Side-chain swaps in a minibinder against an AbiEi antitoxin domain

The starting design was a helical minibinder of 74 residues, and the models could not place it on its target with any confidence. That target was the AbiEi antitoxin C-terminal domain-containing protein from Arthrobacter, possibly just one domain of it. The structures and changes in binding described here were all computed, never measured.

Target sequence: MMRSHATPPEGPTAVLLLAPGTQFTASELSAMTLDGVICHVFGQIFRPSSLPETPTVRAAALALAVPAYLSHRAVLGQLSAAWVHGCAPLPEVISLLVANDGNSVSLPRSSGASIRQVSLAVQEVMVLGGTPVTRPLRTAVDVARSAPELLARTVLQTMAEQPLLDCSLERLLCAIQAAPHVPGKIRAQELVQAMMGHPPAIGGTG

Starting binder: MSDDDELIDFFLDVLASLYREFRRSGRSPREALERIGRRALRRWREFRDRGRLSAEELALALESFVDFLARRAR

Every swap was made in the binder, on the best version so far, called the working design.

The first design combined Leu12Phe in helix 1 with Leu58Phe and Leu69Trp in helix 4, and my guess from the prediction was that they weakened binding. Each replaced a leucine with a bulkier aromatic side chain. With no reliable pose before or after, no contact could explain the loss, and the start remained the working design.

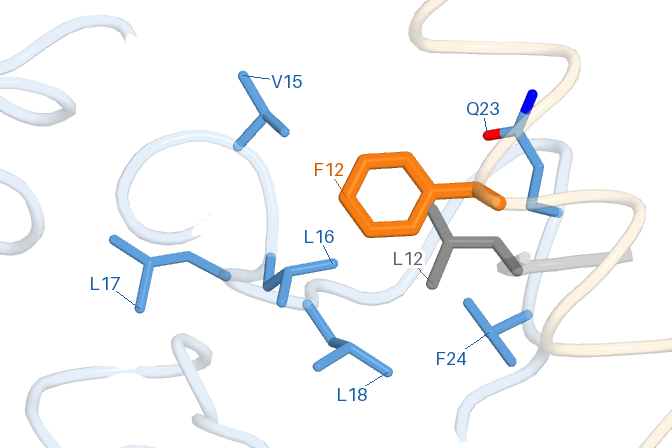
Leu12Phe near target Leu16, Leu18 and Phe24, with the old side chain gray, the new one orange and target residues blue. Dashes in these pictures mark polar contacts in a single prediction; the text goes by what most predictions agree on, which may be fewer bonds.

Predicted binding after Asp4Ile, Asp13Met and Gly51Ser was weaker. Helix 1 traded two negative charges for hydrophobic groups, and a loop lost a flexible glycine. The binder's position stayed uncertain, so the cause did too, and the swaps were dropped.

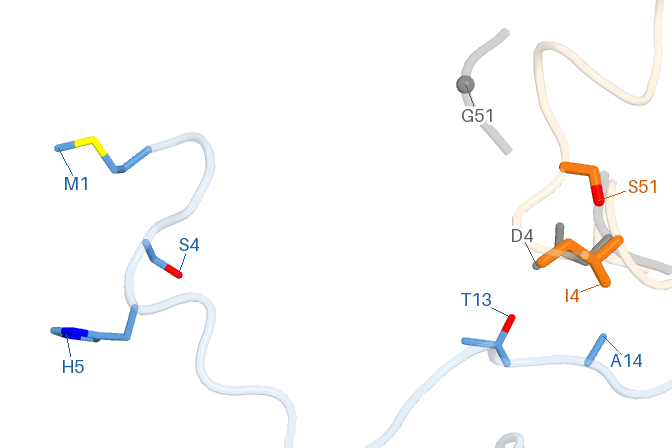
Asp4Ile and Gly51Ser, with target Met1, His5 and Thr13.

With Asp4Ser, Leu12Val and Arg52Ile, the binder was predicted to hold the target less firmly. These removed charges from helix 1 and the loop and shortened side chain 12. Again there was no dependable interface to inspect, and none was kept.

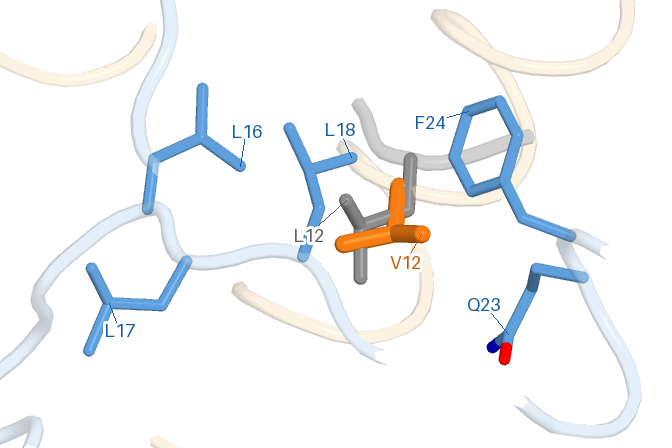
Leu12Val beside target Leu16, Gln23 and Phe24.

Modeled next was Leu12Phe alone, and it appeared to impair binding. An aromatic ring here did not by itself settle the binder on the target, and it was set aside.

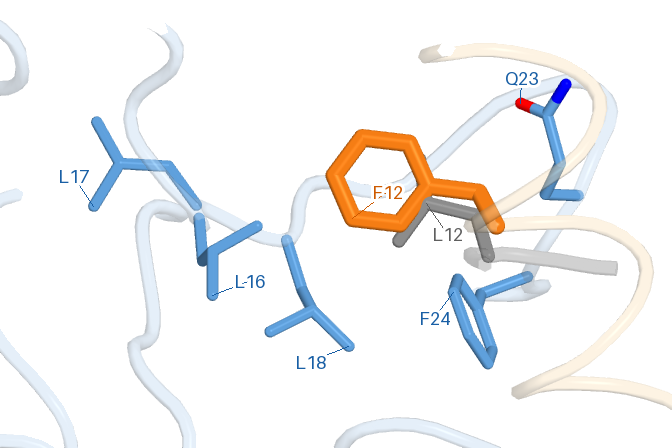
Leu12Phe with target Leu16, Leu17, Leu18, Gln23 and Phe24.

With Leu12Ser, Glu56Tyr and Phe68Met in place, the binder plausibly bound about the same, going by the prediction. Position 12 became small and polar, while helix 4 gained one ring and lost another. A tie between two poorly placed binders said little about any of these sites, and the start stood.

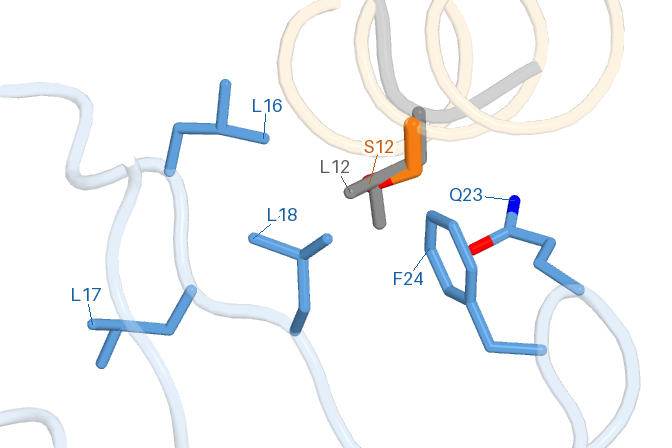
Leu12Ser near target Leu16, Leu18 and Phe24.

Following Asp9Glu, Tyr19Phe and Glu57Trp, computed binding was reduced. Helix 1 gained a longer acid and lost a hydroxyl, and an acid in helix 4 became a large ring. No trustworthy pose showed which mattered, and all were discarded.

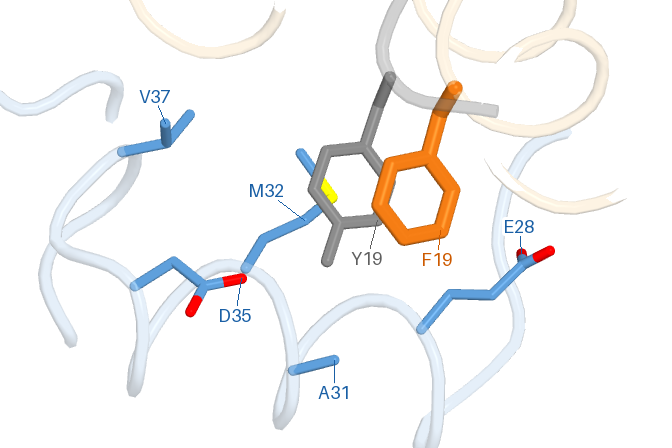
Tyr19Phe with target Ala31, Met32 and Asp35.

My reading of the prediction for Leu58Phe alone was that it left binding about unchanged. The extra bulk in helix 4 did not resolve where the binder sat, so leucine stayed.

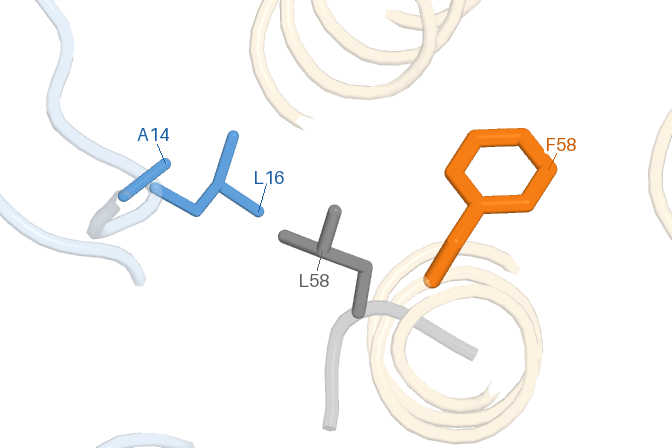
Leu58Phe beside target Ala14 and Leu16.

Modeled binding after Asp67Glu and Phe68Arg was far stronger, and the binder now took up a definite position. In helix 4, Arg68 lay against target loop residues Val37 and Ser49, while Glu67 made no lasting contact. Arginine has a hydrocarbon stem and a charged tip, which may have suited this partly hydrophobic, partly polar spot. The swaps were never separated, so the credit belonged to the pair. This became the working design.

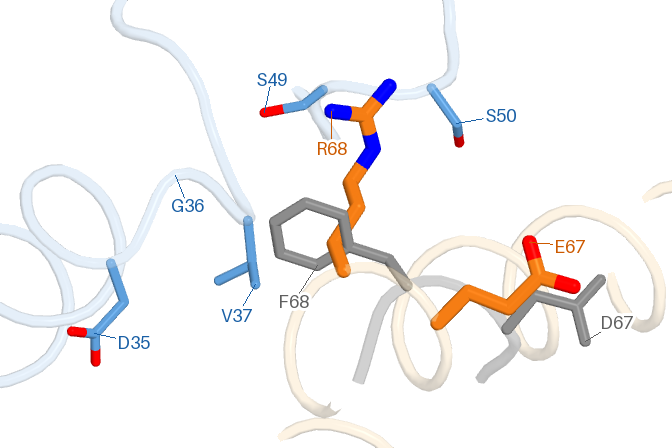
Phe68Arg and Asp67Glu, with target Asp35, Val37 and Ser49.

With Leu12Phe, Ala61Val and Ser64Asp, the binder was expected to hold the target more firmly. Leu12 had rested on target Leu16, Leu18, Gln23 and Phe24, a largely hydrophobic loop patch, and Phe12 reached Leu17 as well. Ala61 and Ser64 had only grazed target Ser50. Now Val61 packed against target Pro48 and Leu51, and Asp64 against Ser50. Binder Leu58 also met target Leu16, although binder Ala16 left target Gln23.

Larger side chains probably filled the interface better. Since Leu12Phe alone had hurt predicted binding in the starting design, any benefit from it depended on its company. All three were carried forward.

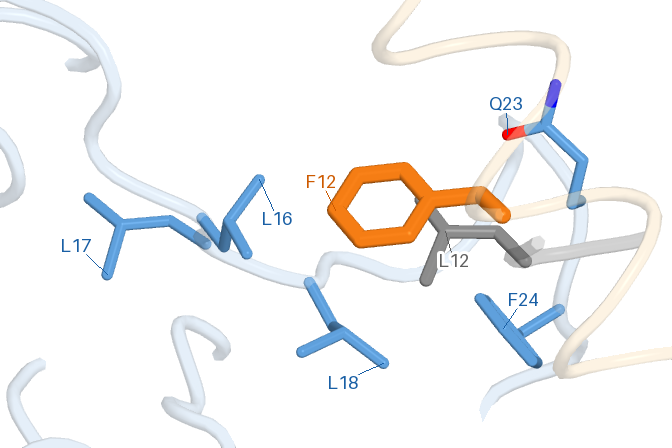
Leu12Phe against target Leu16, Leu17, Leu18, Gln23 and Phe24.

The next model carried Phe12Met, which appeared to leave binding essentially unaffected. Methionine covered the same patch except for target Leu17, and binder Tyr19 gained packing against target Asp35. A flexible hydrophobic chain evidently served about as well as a ring. The working design kept Phe12.

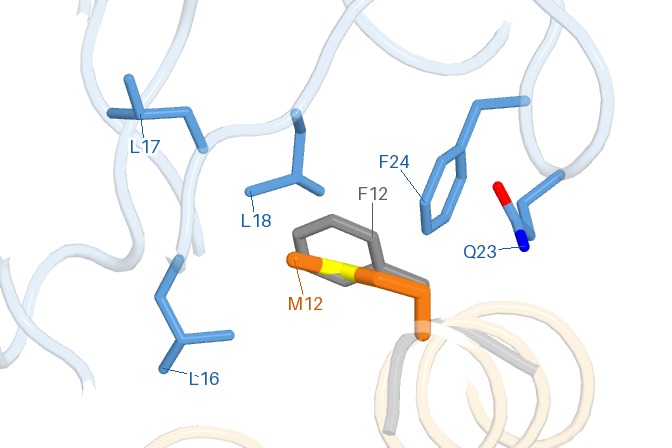
Phe12Met among target Leu16, Leu18, Gln23 and Phe24.

With Ile8Asn in place, the model suggested that the binder bound the target worse. Ile8, in helix 1, had packed against target Leu16, whereas asparagine only brushed Ala14 and Leu16. A polar amide was probably a poor substitute beside these nonpolar residues, and isoleucine was retained.

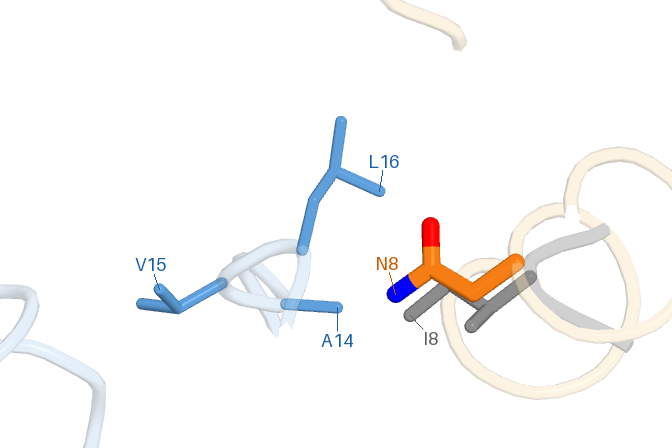
Ile8Asn next to target Ala14, Val15 and Leu16.

Following Leu15Arg and Ala16Tyr, predicted binding was greatly reduced. In helix 1, Leu15 had lightly touched target Phe24 and Ala16 had sat against it, but now the binder could no longer be placed reliably. A charge beside that hydrophobic ring, a bulky tyrosine where a methyl group had fitted, or both could have been responsible. Neither swap was kept.

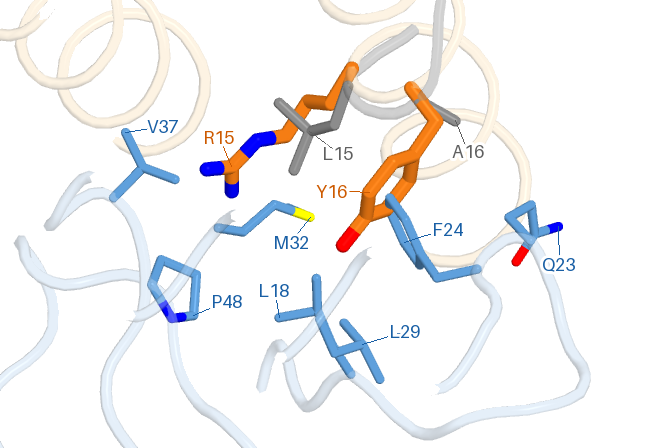
Ala16Tyr and Leu15Arg laid onto the working design's pose, with target Gln23, Phe24 and Met32.

My guess from the modeling was that Ala16Thr, Arg52Ala and Asp64Ser weakened binding greatly. Thr16 still met target Phe24, but Ala52 lost arginine's faint touch on target Pro9 and Glu10, and Ser64 merely skimmed target Ser50. The whole binder shifted: Ile8 moved from target Leu16 to Val15, and Phe12 came off target Leu17 and Phe24. The branched threonine may have crowded helix 1, though the other swaps could also have contributed. The working design stood.

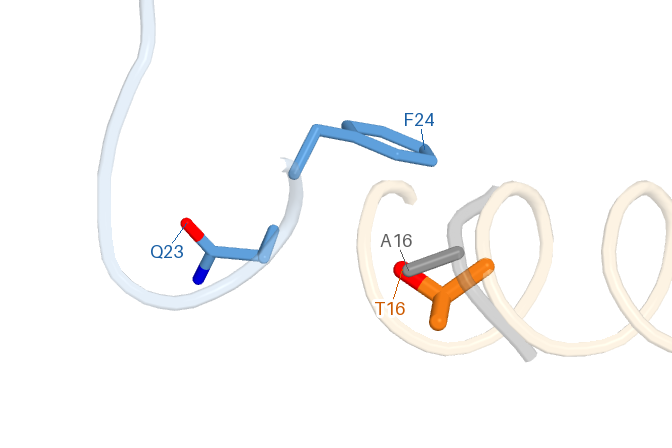
Ala16Thr beside target Gln23 and Phe24.

Computed binding after Arg52Leu was stronger. The loop arginine had barely reached target Pro9 and Glu10, and leucine made no persistent contact, so the gain seemed indirect. Binder Ile8 and Ser54 now packed against target Pro12, and binder Glu57 formed a hydrogen bond with target Thr13, although Phe12 lost target Leu17. Perhaps the altered loop let its neighbors settle closer. Isoleucine and alanine had appeared here only in losing combinations, leaving it unclear whether leucine was special. This became the working design.

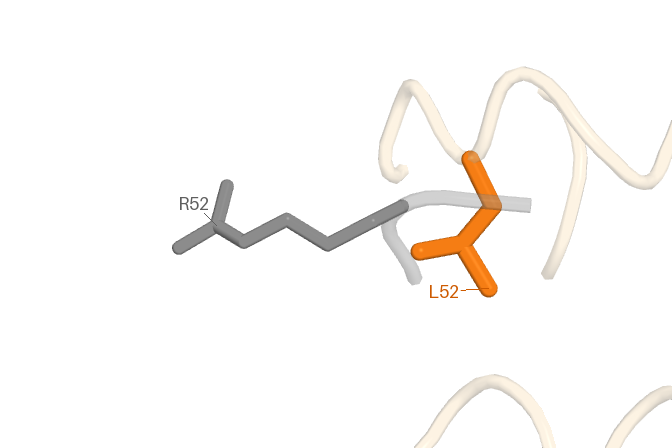
Arg52Leu, with the earlier binder laid onto this design's pose and no target residue near enough to draw.

With Asp5Glu and Val66Ala, the binder was predicted to hold the target less firmly. Neither position, in helices 1 and 4 respectively, touched the target steadily before or after, but binder Glu57 lost its packing against target Thr13. The contacts did not explain how the effect traveled there, and both swaps were dropped.

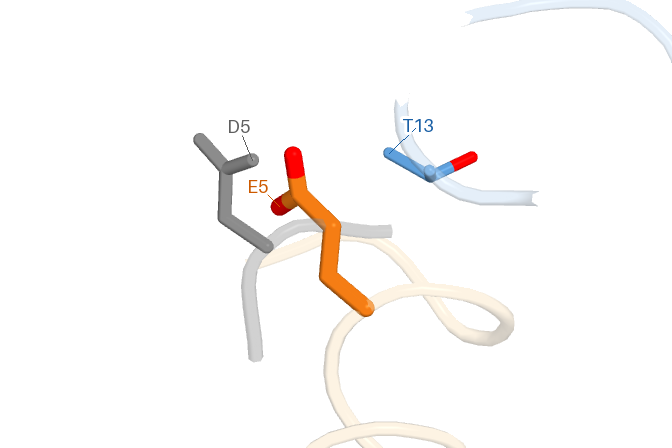
Asp5Glu with target Thr13.

The best design overall was the one completed by Arg52Leu, which also carried Leu12Phe, Ala61Val, Ser64Asp, Asp67Glu and Phe68Arg. It had a confidently modeled interface and far better predicted binding than the start.

Final binder: MSDDDELIDFFFDVLASLYREFRRSGRSPREALERIGRRALRRWREFRDRGLLSAEELALVLEDFVERLARRAR

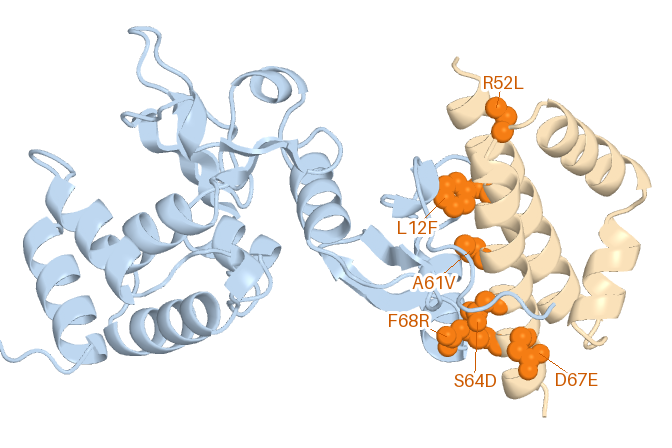
The final complex, with the target pale blue, the binder pale orange and side chains that differ from the start as orange spheres.

The predictions favored a binder that laid helices 1 and 4 across the target's hydrophobic patches. In helix 1, that meant phenylalanine or methionine at 12 against target Leu16, Leu18 and Phe24, a nonpolar side chain at 8, and Leu15 and a small Ala16 against target Phe24. In helix 4, Leu58 covered target Thr13 and Leu16, Val61 met Pro48 and Leu51, and Phe65 and Leu69 met Val37. Asp64 lay on target Ser50, and Arg68 on Val37 and Ser49. In the binder's loop, leucine was preferred to arginine at 52.

Polar contacts completed the modeled interface, though none was tested on its own. Binder Asp9 and Asp13 hydrogen-bonded to target Gln23, Tyr19 to Asp35 and the Ala31 backbone, and Glu57 to Thr13. Target acids were met by binder arginines, Glu28 by Arg20 and Asp35 by Arg23 and Arg72.

The predictions argued against a polar amide at binder position 8 and, more tentatively because those swaps came in groups, against charge at 15, added bulk at 16 and a return to serine at 64. They also favored care with positions away from the target, where even modest swaps lowered expected binding.